# A nanobody against a Sphingomonas STAS/SEC14 domain-containing protein

The target is a STAS/SEC14 domain-containing protein from Sphingomonas.

Target sequence: MTPRFEIVANPALNLVTITIGGFFAQPDIDVFEQARDAAHRQLRCGPNQQLTLVDMREMMIQSQEAIVGFQRVLNNPATKSKRIAIVTGKTLARMQVERAAERRDVQYFSGEPEEAQTWLLNG

Starting nanobody, numbered sequentially along its chain: QLQLVESGGGLVQPGGSLRLSCEASGFTISENNMGWYRQAPGKQRELVAFILTNGDTIYADSVKGRFTISRDNAKNTVYLQMNSLRPEDTAIYYCATVPANIISFYSRKSYWGKGTPVTVSS

Predicted complex (target, then binder):
Amino acid sequence: MTPRFEIVANPALNLVTITIGGFFAQPDIDVFEQARDAAHRQLRCGPNQQLTLVDMREMMIQSQEAIVGFQRVLNNPATKSKRIAIVTGKTLARMQVERAAERRDVQYFSGEPEEAQTWLLNG
Amino acid sequence: QLQLVESGGGLVQPGGSLRLSCEASGFTISENNMGWYRQAPGKQRELVAFILTNGDTIYADSVKGRFTISRDNAKNTVYLQMNSLRPEDTAIYYCATVPANIISFYSRKSYWGKGTPVTVSS
């Protein structure tokens, strides 16, 4: 149940790929936000122009406190991505993320990350 | 062969300071992201501080303002300056490396040292 994330910046595509799993407390979410912001600074584009792919297939059900924390991170207008593709498992964790990020610039995928990346790049 | 060797740990009183060192061999730290992590008895390993190749830093909330991560590329060494130490900072401190385009809390791609113990106690 250890919280874990890996963030990969691809400046050539203005793309940040996030793989995230486990169970998060608020301090873990604060570190995640710092890491996501650092990845944005590795990109060549200006603010709000980055594309973000989130693979959360290994996420566990989160507490209500953690959901609020992730909502804060996702809904910060200063760091909002141009588009976000979220890859979920076929689990209850998908319901949590949909409540946290009900936005038109977010698309959900319940399968292969390649489909999500294709949508992001062609969007 | 990649090697990370931590040193500088020890016993210190609350409010004291320590400087941890992590000397790398087999690779160049300027081309990698570097981090300090800690594990207290009975707890999971947690991120303390992380420094990217471009100099950006990330800190756990519990250590912000008290700890500073830095590096000396000429000595191939990463440092953790720990000030205003508290009993809750007691842990084994580990140095780790990840590829430059990866920022990781815990990654299977991280390579770890053996750790250096720090005890903060009266």

The structures and binding effects described here are all model predictions, and experiments might show something different.

## CDR3 along the target's strand

For I102V+F105Y, the model expects binding to rise sharply over the starting design. The binder's Phe105 pairs its backbone with target Phe5 and lies against Pro3, Phe5 and Asp28. Tyr105 preserves this arrangement, reaches target Arg4 and Val31, and forms a hydrogen bond to Asp28, a natural partner for its hydroxyl. Val102 rests on target Glu6 as isoleucine does, while the binder's Ser104 loses a hydrogen bond to the Phe5 backbone. The contacts point toward the tyrosine, but this step does not separate the replacements. Both are carried forward.

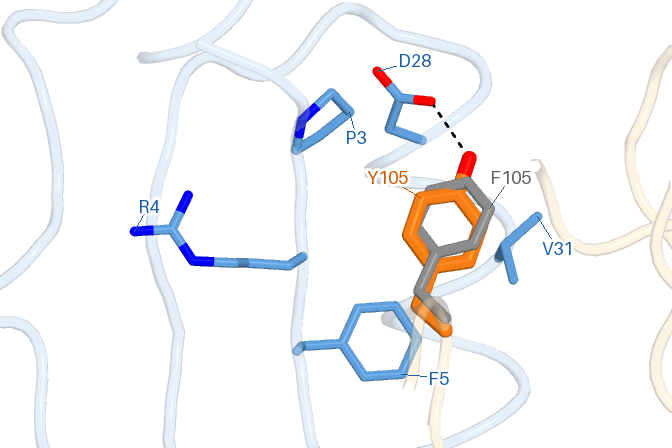
F105Y beside target Pro3, Arg4, Phe5, Asp28 and Val31, with the old side chain gray, the new one orange and target residues blue. These views use one predicted model apiece and draw its polar contacts as dashes; the description keeps to bonds found in a majority of the models.

## Side chains near the target's helix

With L52W+T57L, the nanobody is predicted to bind far more loosely than the best design so far. The binder's Leu52 sits against target Ala38 and Gln42, and Thr57 only grazes target Gln34. The variant cannot be placed reliably on the target, so its contacts are unknown. Tryptophan may be too bulky for the space beside the helix, though Leu57 could also contribute. Neither is kept.

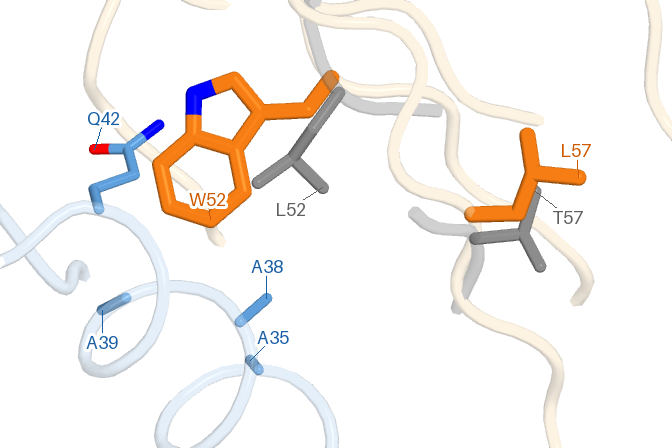
L52W+T57L with target Ala35, Ala38, Ala39 and Gln42.

The predicted effect of I103V is weaker binding. The binder's Ile103 pairs its backbone with target Ile7 and extends its side chain over Ala35, Ala38 and Ala39. Valine retains the pairing but reaches only Ala35. Nearby, the binder's Ser104 gains contact with target Glu6, and Tyr105 loses touch with target Pro3. The alanines offer a nonpolar surface that the shorter valine probably covers less well. Isoleucine stays.

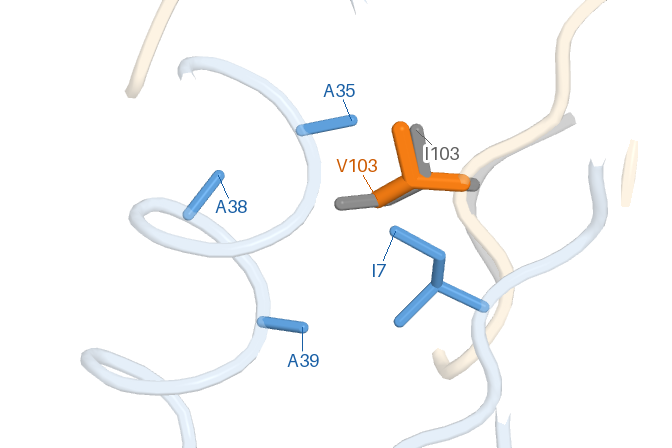
I103V with target Ile7, Ala35, Ala38 and Ala39.

## The ends of the paired CDR3 segment

Set against the best design so far, N101F+Y105V is computed to be about equivalent. Val105 keeps its backbone pairing and touches target Arg4 and Phe5, but gives up Pro3, Val31 and Asp28. Phe101 retains the backbone pairing of Asn101 with target Ala9 and trades a further hydrogen bond for packing against Ala9, Pro11 and Gln42. The binder's Ala100 loses its bond to Gln42. Gains at one end of the segment may offset losses at the other, although neither replacement is tested alone. The pair is not adopted.

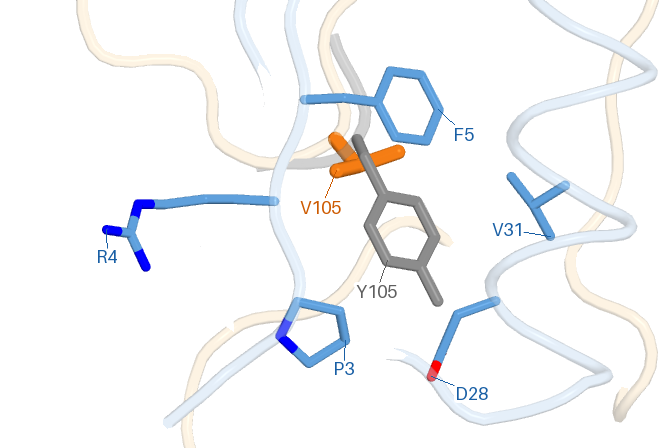
Y105V with target Pro3, Arg4, Phe5, Asp28 and Val31.

Once Y106S is introduced, binding is expected to increase relative to the best design so far. Tyrosine and serine alike only brush target Arg4 and Phe5, so the contacts do not explain the gain. A small polar side chain may simply be easier to accommodate here than a ring with little to rest on. Ser106 is carried forward.

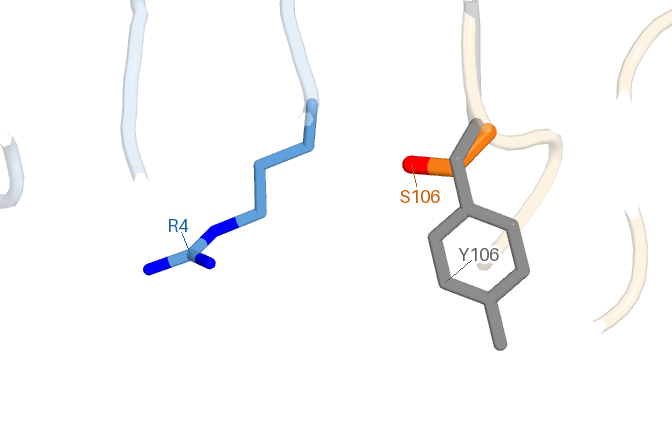
Y106S near target Arg4.

## CDR2 and the middle of CDR3

Y59M in the binder leaves predicted binding about as it is. Both tyrosine and methionine form a hydrogen bond to target Gln34 through the backbone, which probably explains why this exchange of side chains matters little. Tyr59 remains.

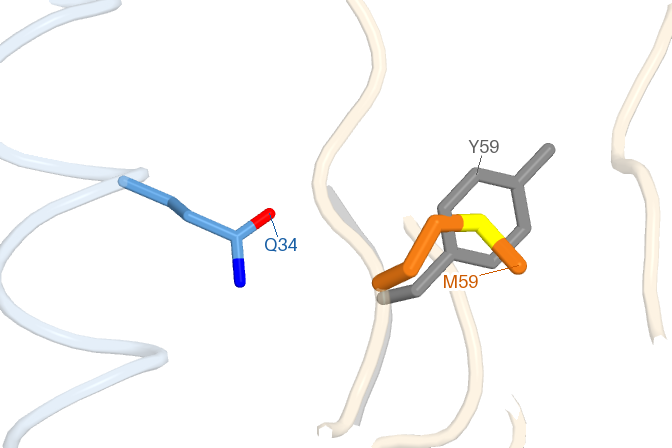
Y59M beside target Gln34.

For V102I+I103Q, the model expects binding to fall steeply. Beforehand, the binder's Val102 touches target Glu6, while Ile103 pairs with target Ile7 and covers the helix alanines. No dependable binding geometry emerges for the variant. Since Ile102 is compatible with the starting complex, suspicion falls on Gln103, whose polar amide would face methyl groups that cannot form hydrogen bonds. That remains an inference, and both replacements are dropped.

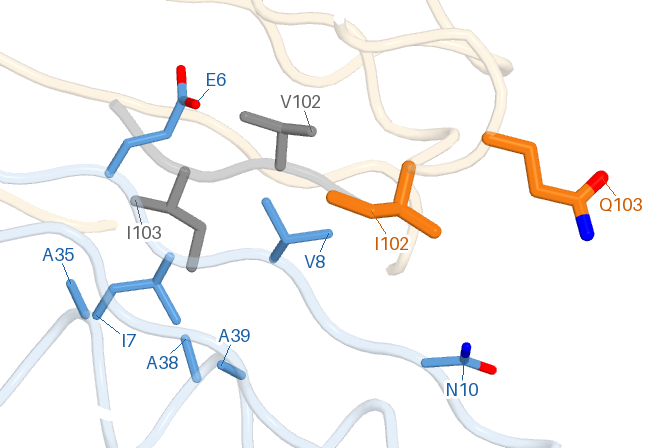
V102I+I103Q laid onto the earlier design's pose, with target Glu6, Ile7, Ala35, Ala38 and Ala39 among the residues drawn.

The next step evaluates D56Y+T57I, which is modelled as a much looser binder than the best design so far. The binder's Asp56 forms a salt bridge with target Arg41. Tyr56 lies against Ala38 and Arg41 and hydrogen-bonds to the arginine, but offers no opposite charge. Position 57 hardly meets target Gln34 with either side chain. Loss of the charge pair is a plausible cause, though an effect of Ile57 cannot be excluded. Neither is retained.

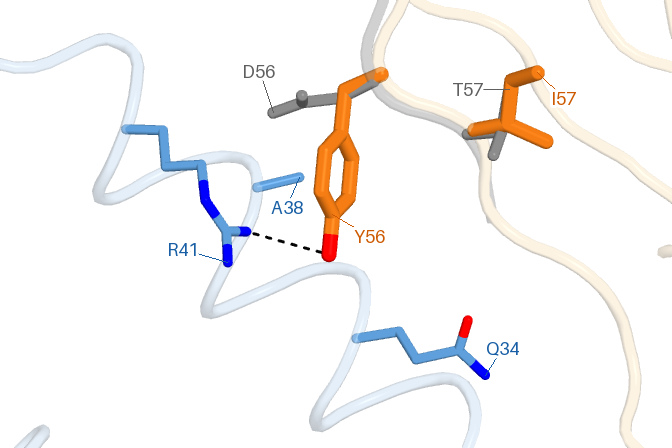
D56Y+T57I with target Gln34, Ala38 and Arg41.

The expected effect of I103V, now in a design carrying Ser106, is that binding weakens. Valine again keeps the backbone pairing with target Ile7 and the contact with Ala35 while losing Ala38 and Ala39. The same result in both backgrounds supports the idea that side-chain reach matters here, and Ile103 stays.

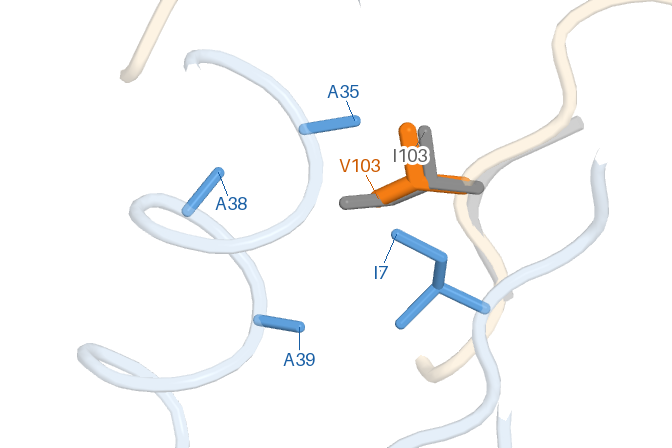
I103V beside target Ile7 and the helix residues Ala35, Ala38 and Ala39.

## CDR1 and the flank of CDR3

Compared with the best design so far, I29F+S107G is predicted to bind more strongly. Neither position has a lasting contact with the target, before or after. Elsewhere in the binder, Ser104 gains a hydrogen bond to target Glu6, Val102 ceases to pack against that glutamate, and Gln44 no longer rests on target Thr2. The effect appears indirect: glycine may let CDR3 turn more easily, or phenylalanine may steady CDR1. The contacts cannot decide between these ideas. Both replacements are carried forward.

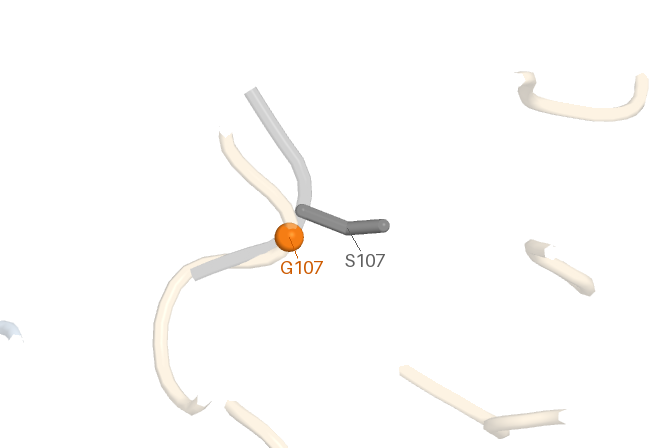
S107G, with no target residue close enough to be drawn.

## Opposite target Ala38 and Arg41

D56Y+I103L in the binder greatly weakens predicted binding. Leu103 preserves the pairing of isoleucine with target Ile7 and its contacts with Ala35, Ala38 and Ala39. Tyr56 leans on target Ala38 and Arg41, but the salt bridge made by aspartate is gone. This echoes the earlier step containing D56Y and suggests that the charge matters, without showing whether leucine is harmless. The pair is set aside.

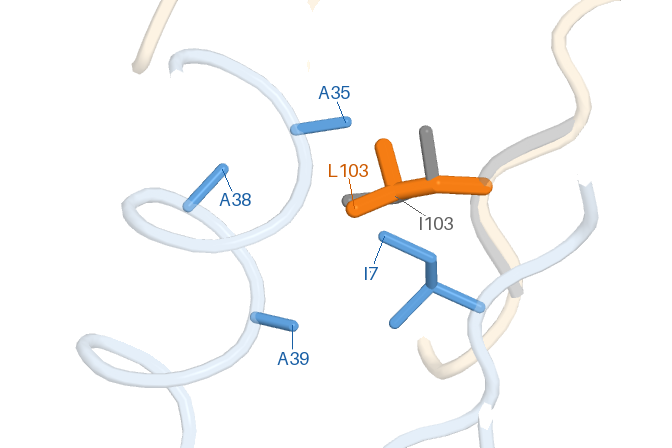
I103L with target Ile7, Ala35, Ala38 and Ala39.

## Around the target's N-terminal residues

For T53V+R108P, the model expects binding to hold roughly steady. The binder's position 53 has no persistent target contact in either form. Proline removes the positive charge that Arg108 places near target Arg4, while Val102 regains contact with target Glu6 and Ser104 loses its hydrogen bond there. Any relief of repulsion brings no evident net benefit, and neither replacement is kept.

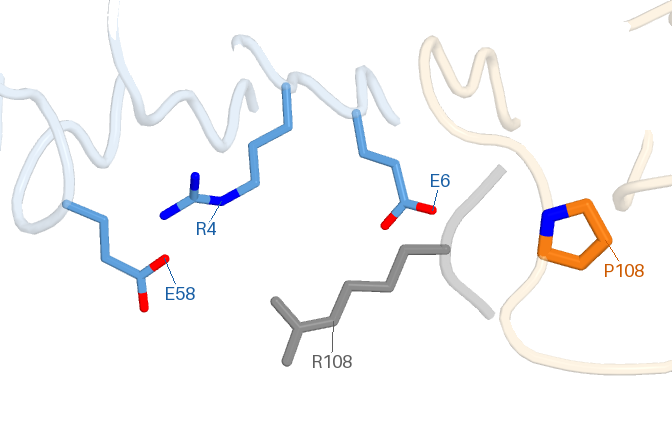
R108P with target Arg4, Glu6 and Glu58.

With E31R+K109Y, the nanobody is computed to bind about as tightly as the best design so far. The charge reversal at binder position 31 involves no stable contact with the target. Tyr109 settles against target Glu6, which Lys109 only skims at this stage, but the added contact seems to be worth little. The pair is not taken forward.

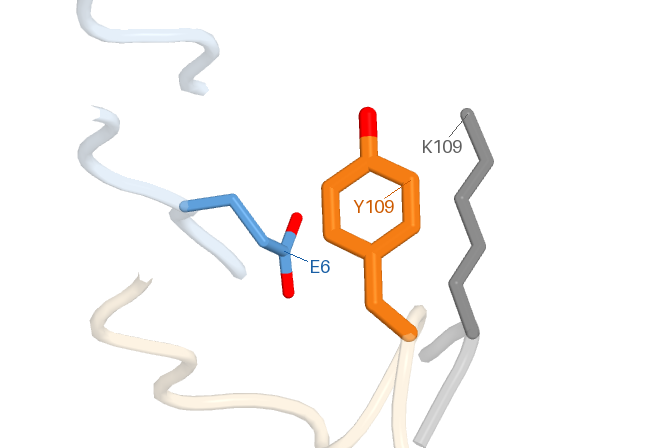
K109Y beside target Glu6.

The predicted effect of Y105L+S106W is much weaker binding. Leu105 keeps the backbone pairing and touches target Pro3 and Phe5, but loses Val31 and the hydrogen bond to Asp28. Tryptophan, unlike the lightly engaged Ser106, lies against target Thr2 and Arg4. Among other shifts, the binder's Asp61 parts from target Pro27 and Asp30, and Ser104 loses its bond to target Glu6. Removing the tyrosine and returning bulk to position 106 may both contribute. Neither replacement is kept.

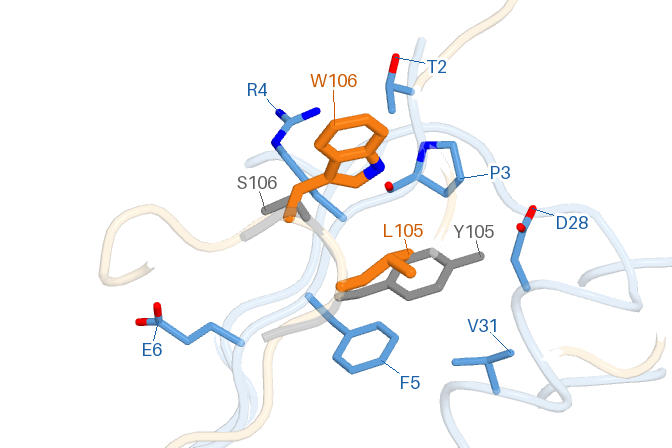
Y105L+S106W with target Thr2 through Glu6, Asp28 and Val31.

Against the best design so far, N32Y+R108A is predicted to be about equivalent. Neither asparagine nor tyrosine at binder position 32 engages the target steadily. Ala108 removes the like charge near target Arg4 and makes no lasting contact of its own, again suggesting that this repulsion costs little. The design is left unchanged.

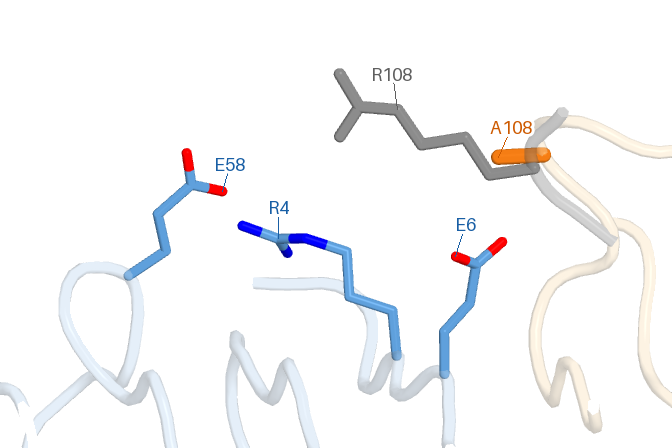
R108A with target Arg4, Glu6 and Glu58.

Once S106N+R108P is introduced, binding is expected to stay about level with the best design so far. Where Ser106 only brushes the target, Asn106 forms hydrogen bonds to the backbone of target Pro3 and Phe5 and rests on Arg4. Proline again removes the charge near Arg4, Val102 regains target Glu6, and Ser104 loses its bond to it. The new hydrogen bonds may do little more than replace bonds to water. The pair is not adopted.

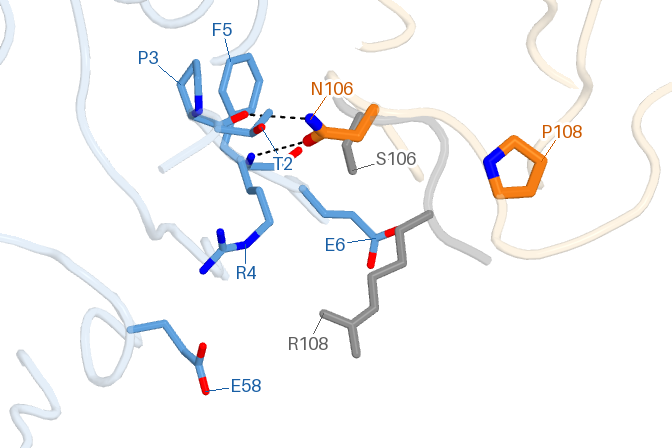
S106N+R108P with target Thr2 through Glu6 and Glu58.

## Between target Phe5 and Asp28

V102G+Y105K in the binder severely weakens modelled binding. Val102 makes only glancing contact with target Ile7 and Val8, whereas Tyr105 lies among target Pro3, Phe5 and Val31 and bonds to Asp28. The model finds no reliable placement for the variant. Lysine could in principle pair with Asp28, but it lacks a flat ring for packing, and glycine may loosen the paired segment. Either could be responsible, and both are dropped.

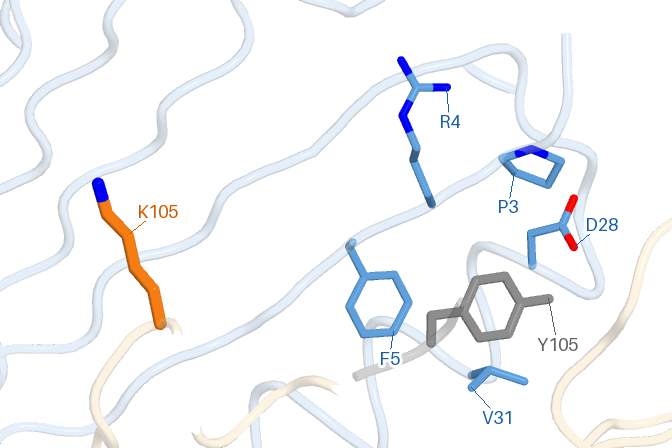
Y105K laid onto the earlier design's pose, with target Pro3, Arg4, Phe5, Asp28 and Val31.

For D56Y+Y105W, the model expects a large fall in binding. Trp105 keeps the backbone pairing and covers target Pro3, Arg4, Phe5 and Val31, but lacks the bond that tyrosine makes to Asp28. Tyr56 exchanges the salt bridge with target Arg41 for packing and a hydrogen bond, and the binder's Leu52 loses contact with target Ala38. Every variant containing D56Y fares far worse, so this step says little about tryptophan itself. Neither is retained.

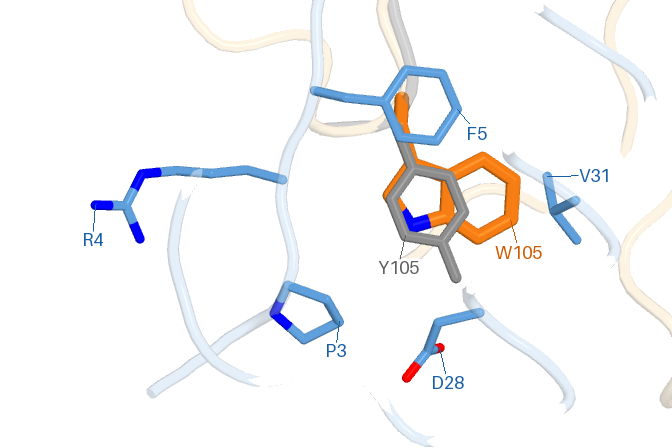
Y105W with target Pro3, Arg4, Phe5, Asp28 and Val31.

## The interface as a whole

The best design overall carries I29F+I102V+F105Y+Y106S+S107G. It is predicted to bind far better than the start, and its interface is modelled with confidence.

Final sequence: QLQLVESGGGLVQPGGSLRLSCEASGFTFSENNMGWYRQAPGKQRELVAFILTNGDTIYADSVKGRFTISRDNAKNTVYLQMNSLRPEDTAIYYCATVPANVISYSGRKSYWGKGTPVTVSS

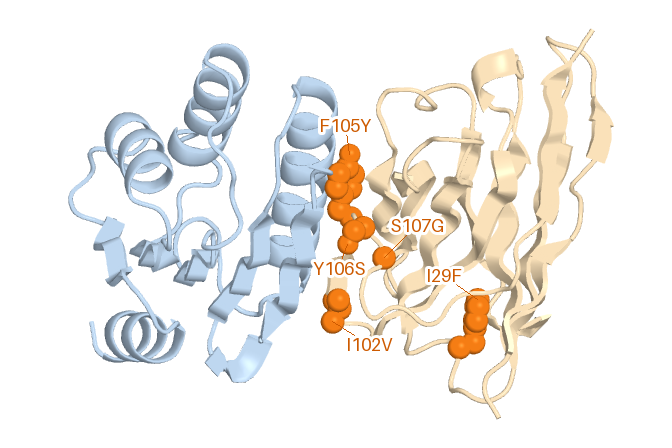
The final complex, with the target pale blue, the binder pale orange and side chains that differ from the start as orange spheres.

The predictions favor a CDR3 whose backbone at positions 101, 103 and 105 pairs with target Ala9, Ile7 and Phe5. Position 103 appears to need a nonpolar side chain long enough to cover target Ala35, Ala38 and Ala39, with isoleucine the best supported. Tyrosine suits position 105 by combining ring packing with a hydrogen bond to target Asp28, although valine is tolerated alongside Phe101. Position 106 does best when small and polar. In CDR2, the favored design sets a negative Asp56 opposite target Arg41 and a moderately sized Leu52 against the helix.

The predictions argue against shortening Ile103 and, less directly, against making it polar, placing large rings at binder positions 52 or 106, or trading the salt bridge for aromatic packing. Removing the charge at 108 or adding contact at 109 brings no clear predicted gain, whereas Phe29 and Gly107 are favored together despite making no steady contact with the target.